# Antibody Fv substitutions at a phage tail protein interface

The target is a phage tail protein from Pseudomonadota.

Target sequence: MGERLRIRLMFEWGGGALWCGNEATLARLSVGPVEDKLPLSTTTRARLSEMTGWHDTALNWDYPPDPGPWEASEYKRFDDAANSLLAVIQKELGAEFEVIYEKL

Starting Fv, numbered sequentially along each chain: VH: QVQLQESGAGLVKPSETLSLTCGVAGGSISNYLWSWIRQPPGKGLEWIGEILDDEDTDYNPSLKSRVTISVDTSKSQFSLKLSSVTAADTAVYYCARGDFTSELTFPLGYWGQGTLVTVSS VL: DIQMTQSPSILSASVGDRVTITCRASQSISNNLAWYQQKPGKAPTLVIYDASYLQSGVPSRFSGTESGTEFTLTISSLQPDDFATYYCQQLFSTPWTFGQGTKLEIK

Modelled complex:
């Protein structure tokens, strides 16, 4: 059984949503965000970009350790959108890839 | 209010290239999804492809090898080329604009009036 | 590709009737579905987006609901202007497939 390529759907402050998740993937795609290195549709990449910008609104940029402005319902809306997008990404990448969502 | 208008030749010979332009009036061409859809006479709708922002395109896999969609922001136009046409490509061709929703989808809220293209000798 | 199956293909009804048109997706698509109305010789117009949201300018007698992979367009009291062909379209993933259409005719 060959190694499956693993992709992490993971939102960090200030950029990126898709990352290499194992050595096999890292060897093929290198470090850093990989959205533009994967065969994703234009709308999927736009959705990812929108979600990274949306995620950035959760942080208190004046003092990051403080609670951000999101209420629990906003976290749920974000999580639901991320899970929906996970399904689309998995379909577009096919069985060669395993996509795993790392929840906020 | 944005208005879309298809233009191009209504008759195309088999094996040649179908070429259409959608003129966009009353709005910006940037920051929207611009789509081509077709409808053979008496039949349903088929998505051909789309372009988002500058030159990021997606095409229907059934047509992908023959389709090119491009945008000219200076002229507020986007275009469709479909190569190697056959009688099966006879259809009404529509251009449309999709707006991003809070559900992260692009429903087609604005349509041109459509233009019939007939593929015939 | 996600297949969208509409039923019925043809629906005959009278002014004032409550009518329903169904669209079923071949897989889960969340609420990512649009409904379009098309009159003969005209372009489609957007009626409902994201399963249940009414497009601006569309009468409130139109509504959309979903249950699992089944989506329903309802017209609560049919008006003469509503006789047309209706198409659903999934907005979940490319290719953006349409249903085959439902022609709503005057009885």
């Amino acid at each position: 059984m060959g190694e499956r390529l693993r992709i992490r759907l993971m939102f960090e402050w200030g950029g990126g949503a898709l990352w290499c998740g194992n050595e096999a993937t890292l060897a093929r795609l290198s470090v850093g965000p990989v959205e533009d290195k994967l065969p994703l549709s234009t709308t999927t990449r736009a959705r990812l970009s929108e979600m990274t910008g949306w995620h950035d609104t959760a942080l208190n940029w004046d003092y990051p350790p403080d609670p951000g402005p999101w209420e629990a319902s906003e976290y749920k809306r974000f999580d639901d959108a991320a899970n929906s997008l996970l399904a689309v990404i998995q379909k577009e990448l096919g069985a060669e890839f395993e996509v795993i969502y790392e929840k906020l | 209010q944005v208005q879309l208008q298809e233009s191009g030749a209504g008759l195309v010979k088999p094996s040649e290239t179908l070429s259409l332009t959608c003129g966009v009036a009353g709005g910006s061409i940037s920051n929207y999804l611009w789509s081509w859809i077709r409808q053979p006479p008496g039949k349903g709708l088929e998505w051909i492809g789309e372009i988002l922002d500058d030159e990021d395109t997606d095409y229907n896999p059934s047509l992908k090898s023959r389709v090119t969609i491009s945008v000219d922001t200076s002229k507020s136009q986007f275009s469709l080329k479909l190569s190697s046409v056959t009688a099966a490509d006879t259809a009404v061709y529509y251009c449309a604009r999709g707006d991003f929703t809070s559900e992260l989808t692009f429903p087609l809220g604005y349509w041109g009036q459509g233009t019939l293209v007939t593929v015939s000798s | 590709d996600i297949q969208m199956t509409q039923s019925p293909s043809i629906l005959s009804a009278s002014v004032g009737d409550r009518v329903t048109i169904t669209c079923r997706a071949s897989q889960s698509i969340s609420n990512n579905l649009a409904w379009y109305q098309q009159k003969p010789g005209k372009a489609p117009t957007l009626v409902i987006y994201d399963a249940s949201y009414l497009q601006s300018g569309v009468p409130s007698r139109f509504s959309g609901t979903e249950s699992g992979t089944e989506f329903t367009l309802t017209i609560s009291s049919l008006q003469p202007d509503d006789f047309a062909t209706y198409y659903c379209q999934q907005l979940f993933s490319t290719p953006w497939t349409f249903g085959q259409g439902t022609k709503l005719e005057i009885k």

All structures and binding outcomes described here are computed predictions, not measurements.

## CDR-L3 and the heavy-chain loops

Light-chain F92Y, in CDR-L3, is predicted to impair binding severely. In the starting design, Phe92 rests against target Val88 and its backbone hydrogen-bonds to target Arg47, whereas the mutant has no reliable pose. Tyrosine adds only a hydroxyl, which suggests that this hydrophobic site tolerates extra polarity or length poorly.

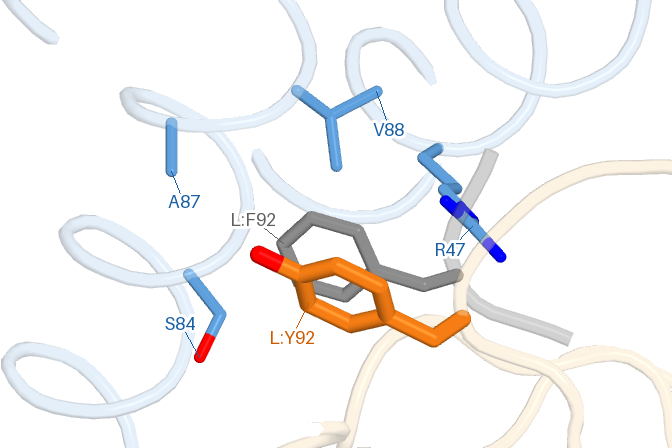
Light-chain F92Y is shown near target Arg47, Ala87 and Val88, with the old side chain gray, the new one orange and target residues blue. The close-ups each come from a single predicted structure, whose polar contacts are dashed; the discussion ignores those that don't recur across predictions.

Heavy-chain D56T+F100N ranks far lower than the starting design. Asp56 in CDR-H2 originally touches target Thr42, and Phe100 in CDR-H3 lies against target Arg47 and Glu50. The double mutant cannot be placed with confidence. Loss of the aromatic ring is a plausible cause, but neither substitution is tested alone.

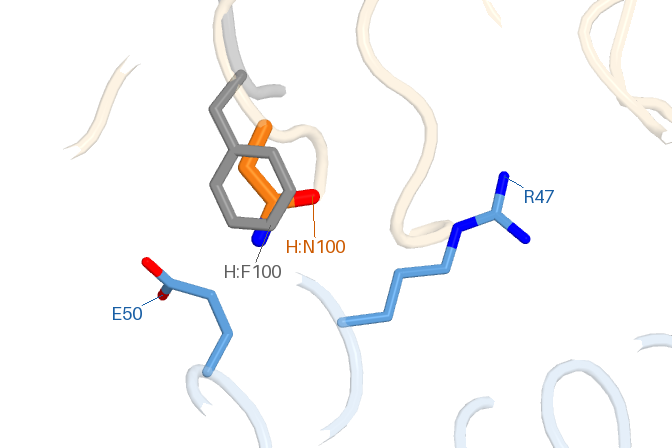
Heavy-chain F100N is shown with target Arg47 and Glu50.

Heavy-chain D53N, in CDR-H2, is expected to help, and this mutant becomes the running best. Neither Asp53 nor Asn53 makes a steady contact with the target. The substitution removes a negative charge while preserving side-chain size, but the contacts do not explain the gain.

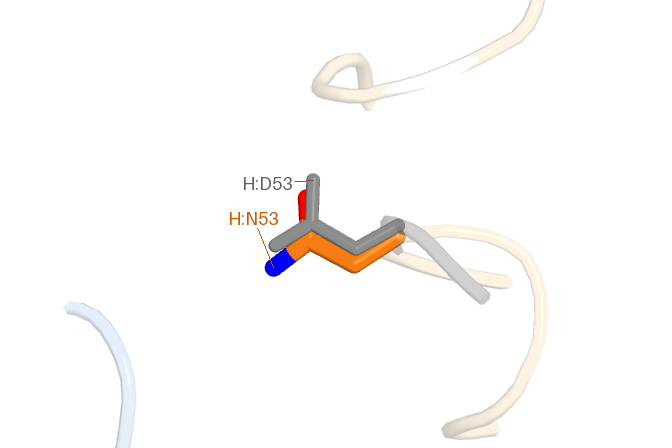
Heavy-chain D53N is shown, with no target residue near enough to draw.

With heavy-chain D58L, also in CDR-H2, the Fv is predicted to bind far more weakly than the running best. Asp58 sits against target Ser41 and Thr42 and hydrogen-bonds to the Thr42 backbone. A leucine side chain cannot make that bond, which may be why no dependable pose emerges.

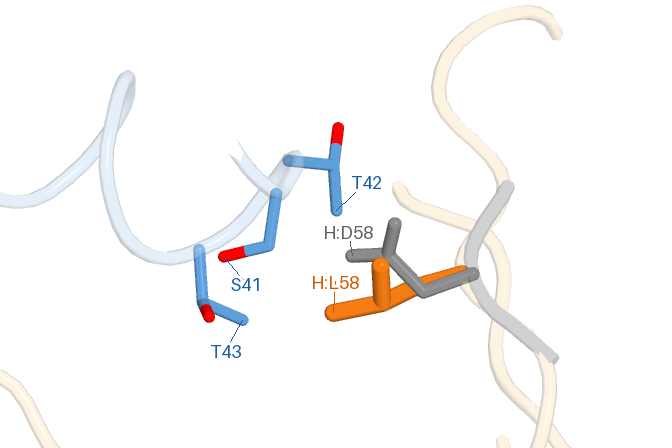
Heavy-chain D58L is overlaid on the earlier pose beside target Ser41, Thr42 and Thr43.

Heavy-chain P107G, in CDR-H3, ranks far lower and is not kept. Pro107 has no persistent target contact, yet the mutant's placement becomes uncertain. Proline restricts the backbone and glycine frees it, so an indirect effect on loop shape is possible.

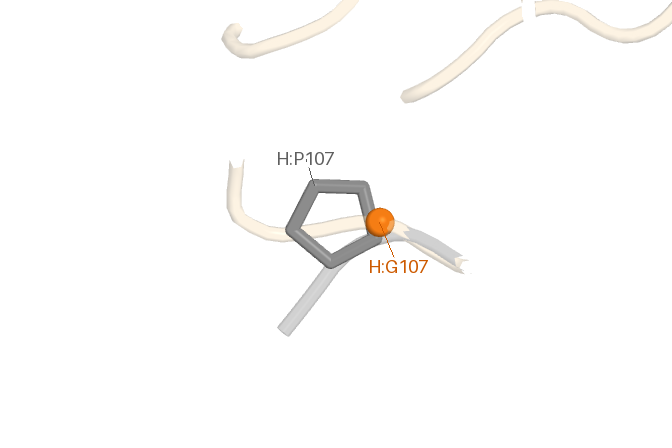
Heavy-chain P107G is overlaid on the earlier pose, with no target residue within drawing range.

Light-chain W96Q, in CDR-L3, is expected to hurt considerably. Trp96 meets target Thr43, as do heavy-chain Leu33 and Phe106. No convincing complex is modelled with glutamine, perhaps because a smaller, polar side chain leaves this hydrophobic cluster incomplete.

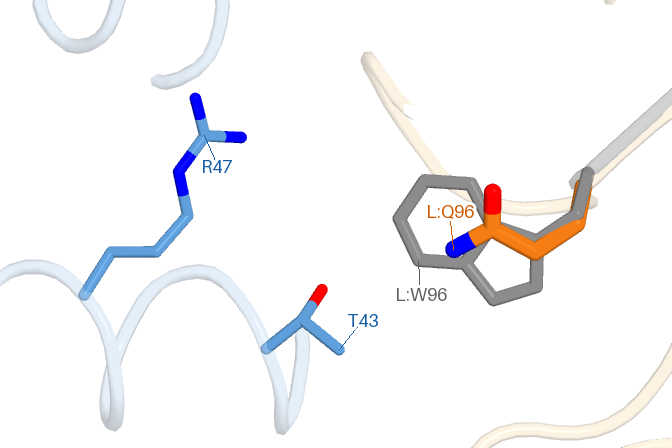
Light-chain W96Q is shown with target Thr43 and Arg47.

## The middle of CDR-H3

Heavy-chain S102Q ranks lower than the running best, which still carries only D53N. Ser102 grazes target Arg77, while Gln102 holds no steady contact. The longer side chain apparently adds bulk without finding a partner.

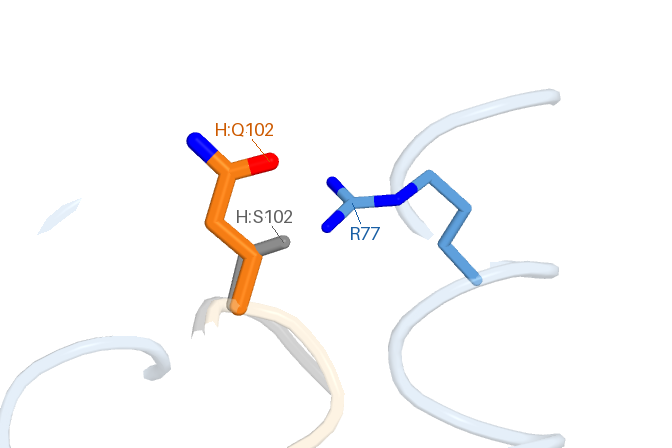
Heavy-chain S102Q is shown beside target Arg77.

At the same position, heavy-chain S102P is predicted to impair binding. Proline brushes target Arg77 just as serine does, so the contacts leave the decline unexplained. The loop may be less suited to a constrained backbone here.

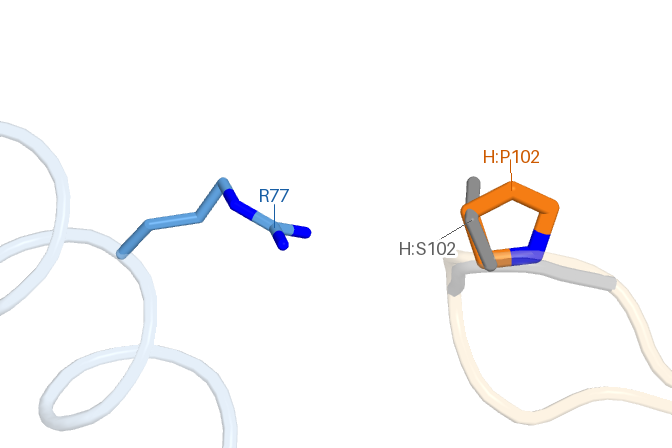
Heavy-chain S102P is shown beside target Arg77.

The heavy-chain L104Y mutant is predicted to bind much more weakly. Leu104 lies against target Glu50 and Met51, and its backbone hydrogen-bonds to target Arg47. Tyrosine yields no trustworthy pose, possibly because its larger, rigid ring does not fit the space that leucine occupies.

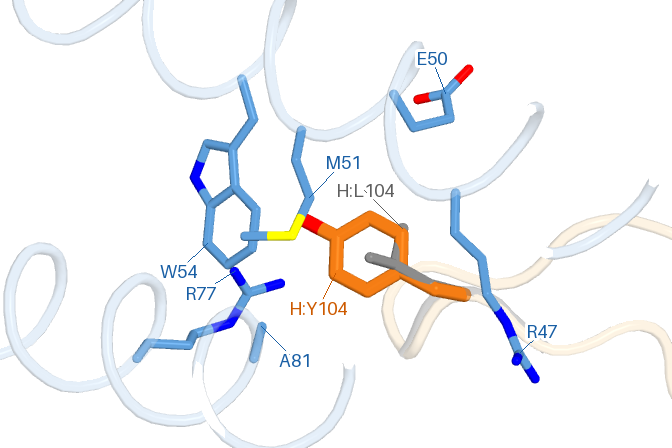
Heavy-chain L104Y is overlaid on the earlier pose among target residues including Arg47, Glu50, Met51 and Trp54.

## CDR-H1 and CDR-L3

Heavy-chain Y32K + light-chain S93I is predicted to improve binding, and both substitutions join D53N in the running best. Position 32, in CDR-H1, has no steady target contact as either tyrosine or lysine. In CDR-L3, Ser93 touches target Val88 and hydrogen-bonds to target Lys91. Ile93 gives up that bond but packs against target Val88, Lys91 and Glu92, while light-chain Gln27 gains a hydrogen bond to Lys91.

Isoleucine plausibly suits the nonpolar surface formed by the valine and the aliphatic portions of the two charged residues. Because the substitutions arrive together, however, the gain cannot be assigned to either.

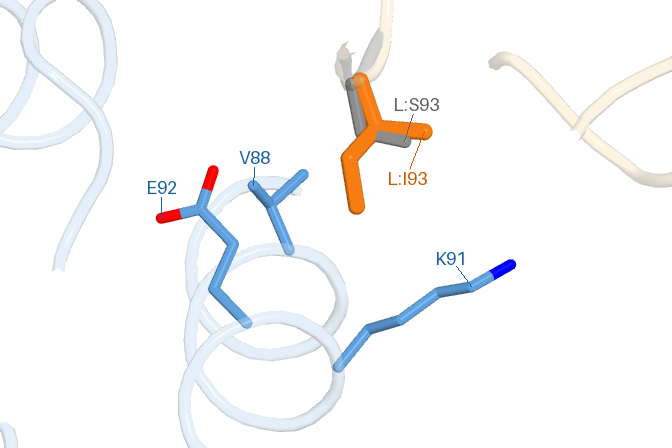
Light-chain S93I is shown with target Val88, Lys91 and Glu92.

## CDR-H2 and the base of CDR-H3

Heavy-chain D58N ranks far below the updated running best. Asp58 still contacts target Ser41 and Thr42 and bonds to the Thr42 backbone, but the asparagine mutant lacks a reliable pose. Since both leucine and the similarly sized asparagine fare badly, the negative charge probably matters in this binding arrangement.

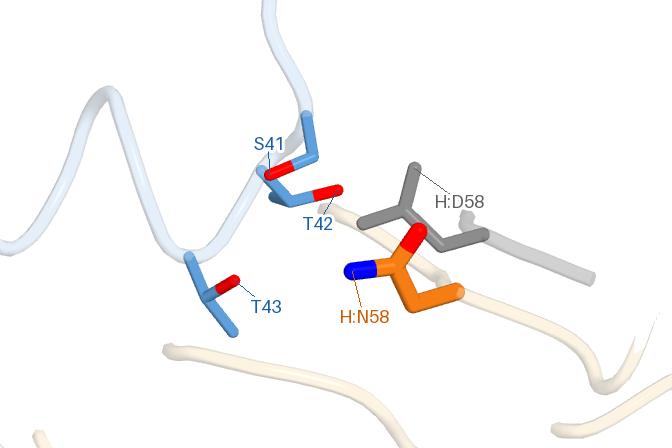
Heavy-chain D58N is shown with target Ser41, Thr42 and Thr43.

Heavy-chain P107G, now made in the background containing Y32K and S93I, ranks higher and is carried forward. Neither proline nor glycine steadily touches the target, but the pose shifts. Heavy-chain Asn31 gains a hydrogen bond to target Glu50, and heavy-chain Ser102 and Thr105 settle against target Trp54. Heavy-chain Asp58 loses its contacts with target Ser41 and Thr42, including the backbone hydrogen bond.

A more flexible CDR-H3 may permit this rearrangement. The same substitution ranks far lower without Y32K and S93I, so its predicted effect depends on one or both of them.

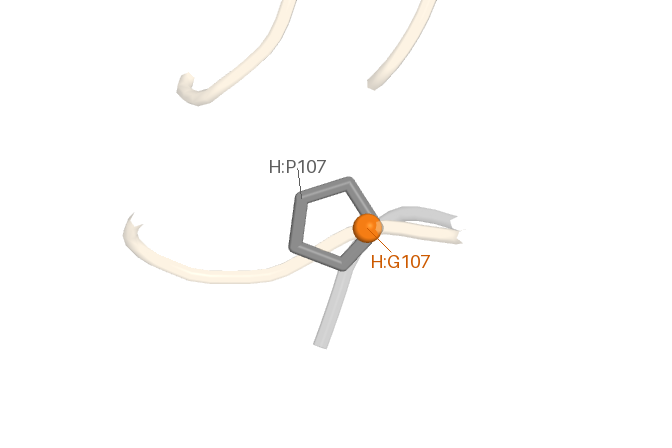
Heavy-chain P107G is shown with the old binder overlaid on the new pose and no target residue close enough to draw.

## Loops facing target Arg77 to Lys91

Light-chain Y53R, in CDR-L2, is expected to hurt binding badly. In the running best, Tyr53 lies against target Arg77 and Asp80 and hydrogen-bonds to Asp80. Although arginine could in principle pair with the aspartate, the mutant cannot be positioned reliably. Lost ring packing and repulsion from Arg77 are both possible reasons.

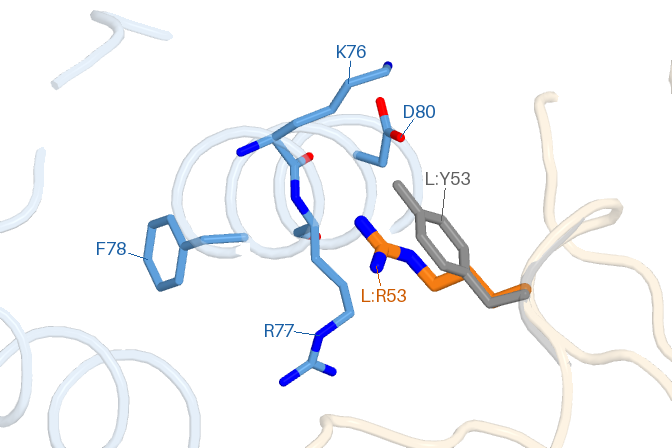
Light-chain Y53R is overlaid on the earlier pose near target Lys76, Arg77, Phe78 and Asp80.

Light-chain F92R is predicted to impair binding sharply. In the shifted pose, Phe92 covers target Ala87, Val88 and Lys91, while arginine gives no credible pose. It would bring a positive charge onto a largely nonpolar patch beside a lysine. Together with F92Y, this suggests a preference for a hydrophobic side chain without a polar tip.

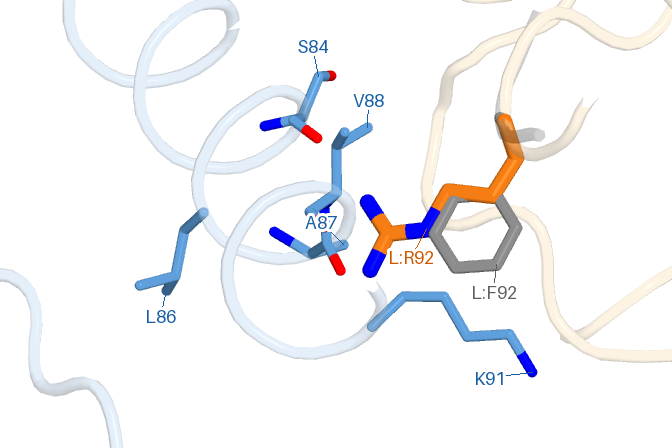
Light-chain F92R is overlaid on the earlier pose near target residues including Ala87, Val88 and Lys91.

Heavy-chain S102W ranks far lower, leaving the running best unchanged. Ser102 now rests on target Trp54 and hydrogen-bonds through its backbone to target Arg77. With tryptophan, the complex is no longer confidently modelled. Glutamine, proline and tryptophan all rank below serine, consistent with a need for a small residue at this point in CDR-H3.

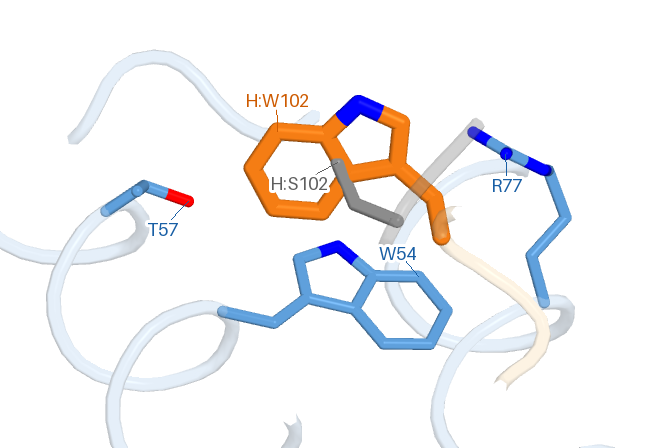
Heavy-chain S102W is shown with target Trp54, Thr57 and Arg77.

## The whole interface

The best design carries heavy-chain Y32K+D53N+P107G and light-chain S93I. It ranks far higher than the starting design, and its interface is predicted with confidence.

Final Fv: VH: QVQLQESGAGLVKPSETLSLTCGVAGGSISNKLWSWIRQPPGKGLEWIGEILNDEDTDYNPSLKSRVTISVDTSKSQFSLKLSSVTAADTAVYYCARGDFTSELTFGLGYWGQGTLVTVSS VL: DIQMTQSPSILSASVGDRVTITCRASQSISNNLAWYQQKPGKAPTLVIYDASYLQSGVPSRFSGTESGTEFTLTISSLQPDDFATYYCQQLFITPWTFGQGTKLEIK

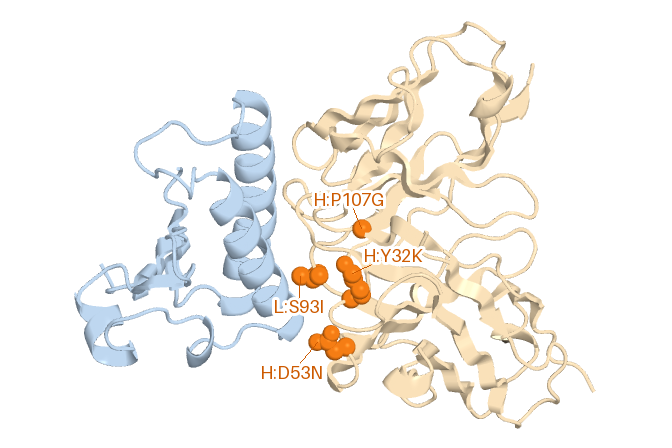
The final complex is shown with the target pale blue, the binder pale orange and side chains that differ from the start as orange spheres.

The predictions favor a binder that covers the target's helices with hydrophobic side chains, supported by hydrogen bonds. On the heavy chain, Leu33, Leu52, Phe100 and Phe106 supply aliphatic and aromatic packing across target Thr42, Thr43, Ala46, Arg47 and Glu50. The short polar residues Asp56 and Asn31 bond to target Thr42 and Glu50, respectively, and the small Ser102 and Thr105 fit against target Trp54.

On the light chain, the favored residues are nonpolar Phe92 against target Ala87, Val88 and Lys91, with Ile93 alongside on Lys91. Tyr53 offers both a ring and a hydroxyl at target Arg77 and Asp80, while Asn32 and Asp50 provide hydrogen bonds to target Ser84.

The predictions disfavor a polar or charged tip at light-chain 92, arginine at light-chain 53 and larger residues at heavy-chain 102. In the earlier pose, they also favor retaining light-chain Trp96 and heavy-chain Asp58 and Leu104. Glycine at heavy-chain 107 is favored only in the background containing heavy-chain Lys32 and light-chain Ile93, so even a position without target contacts is best judged within the sequence that will carry it.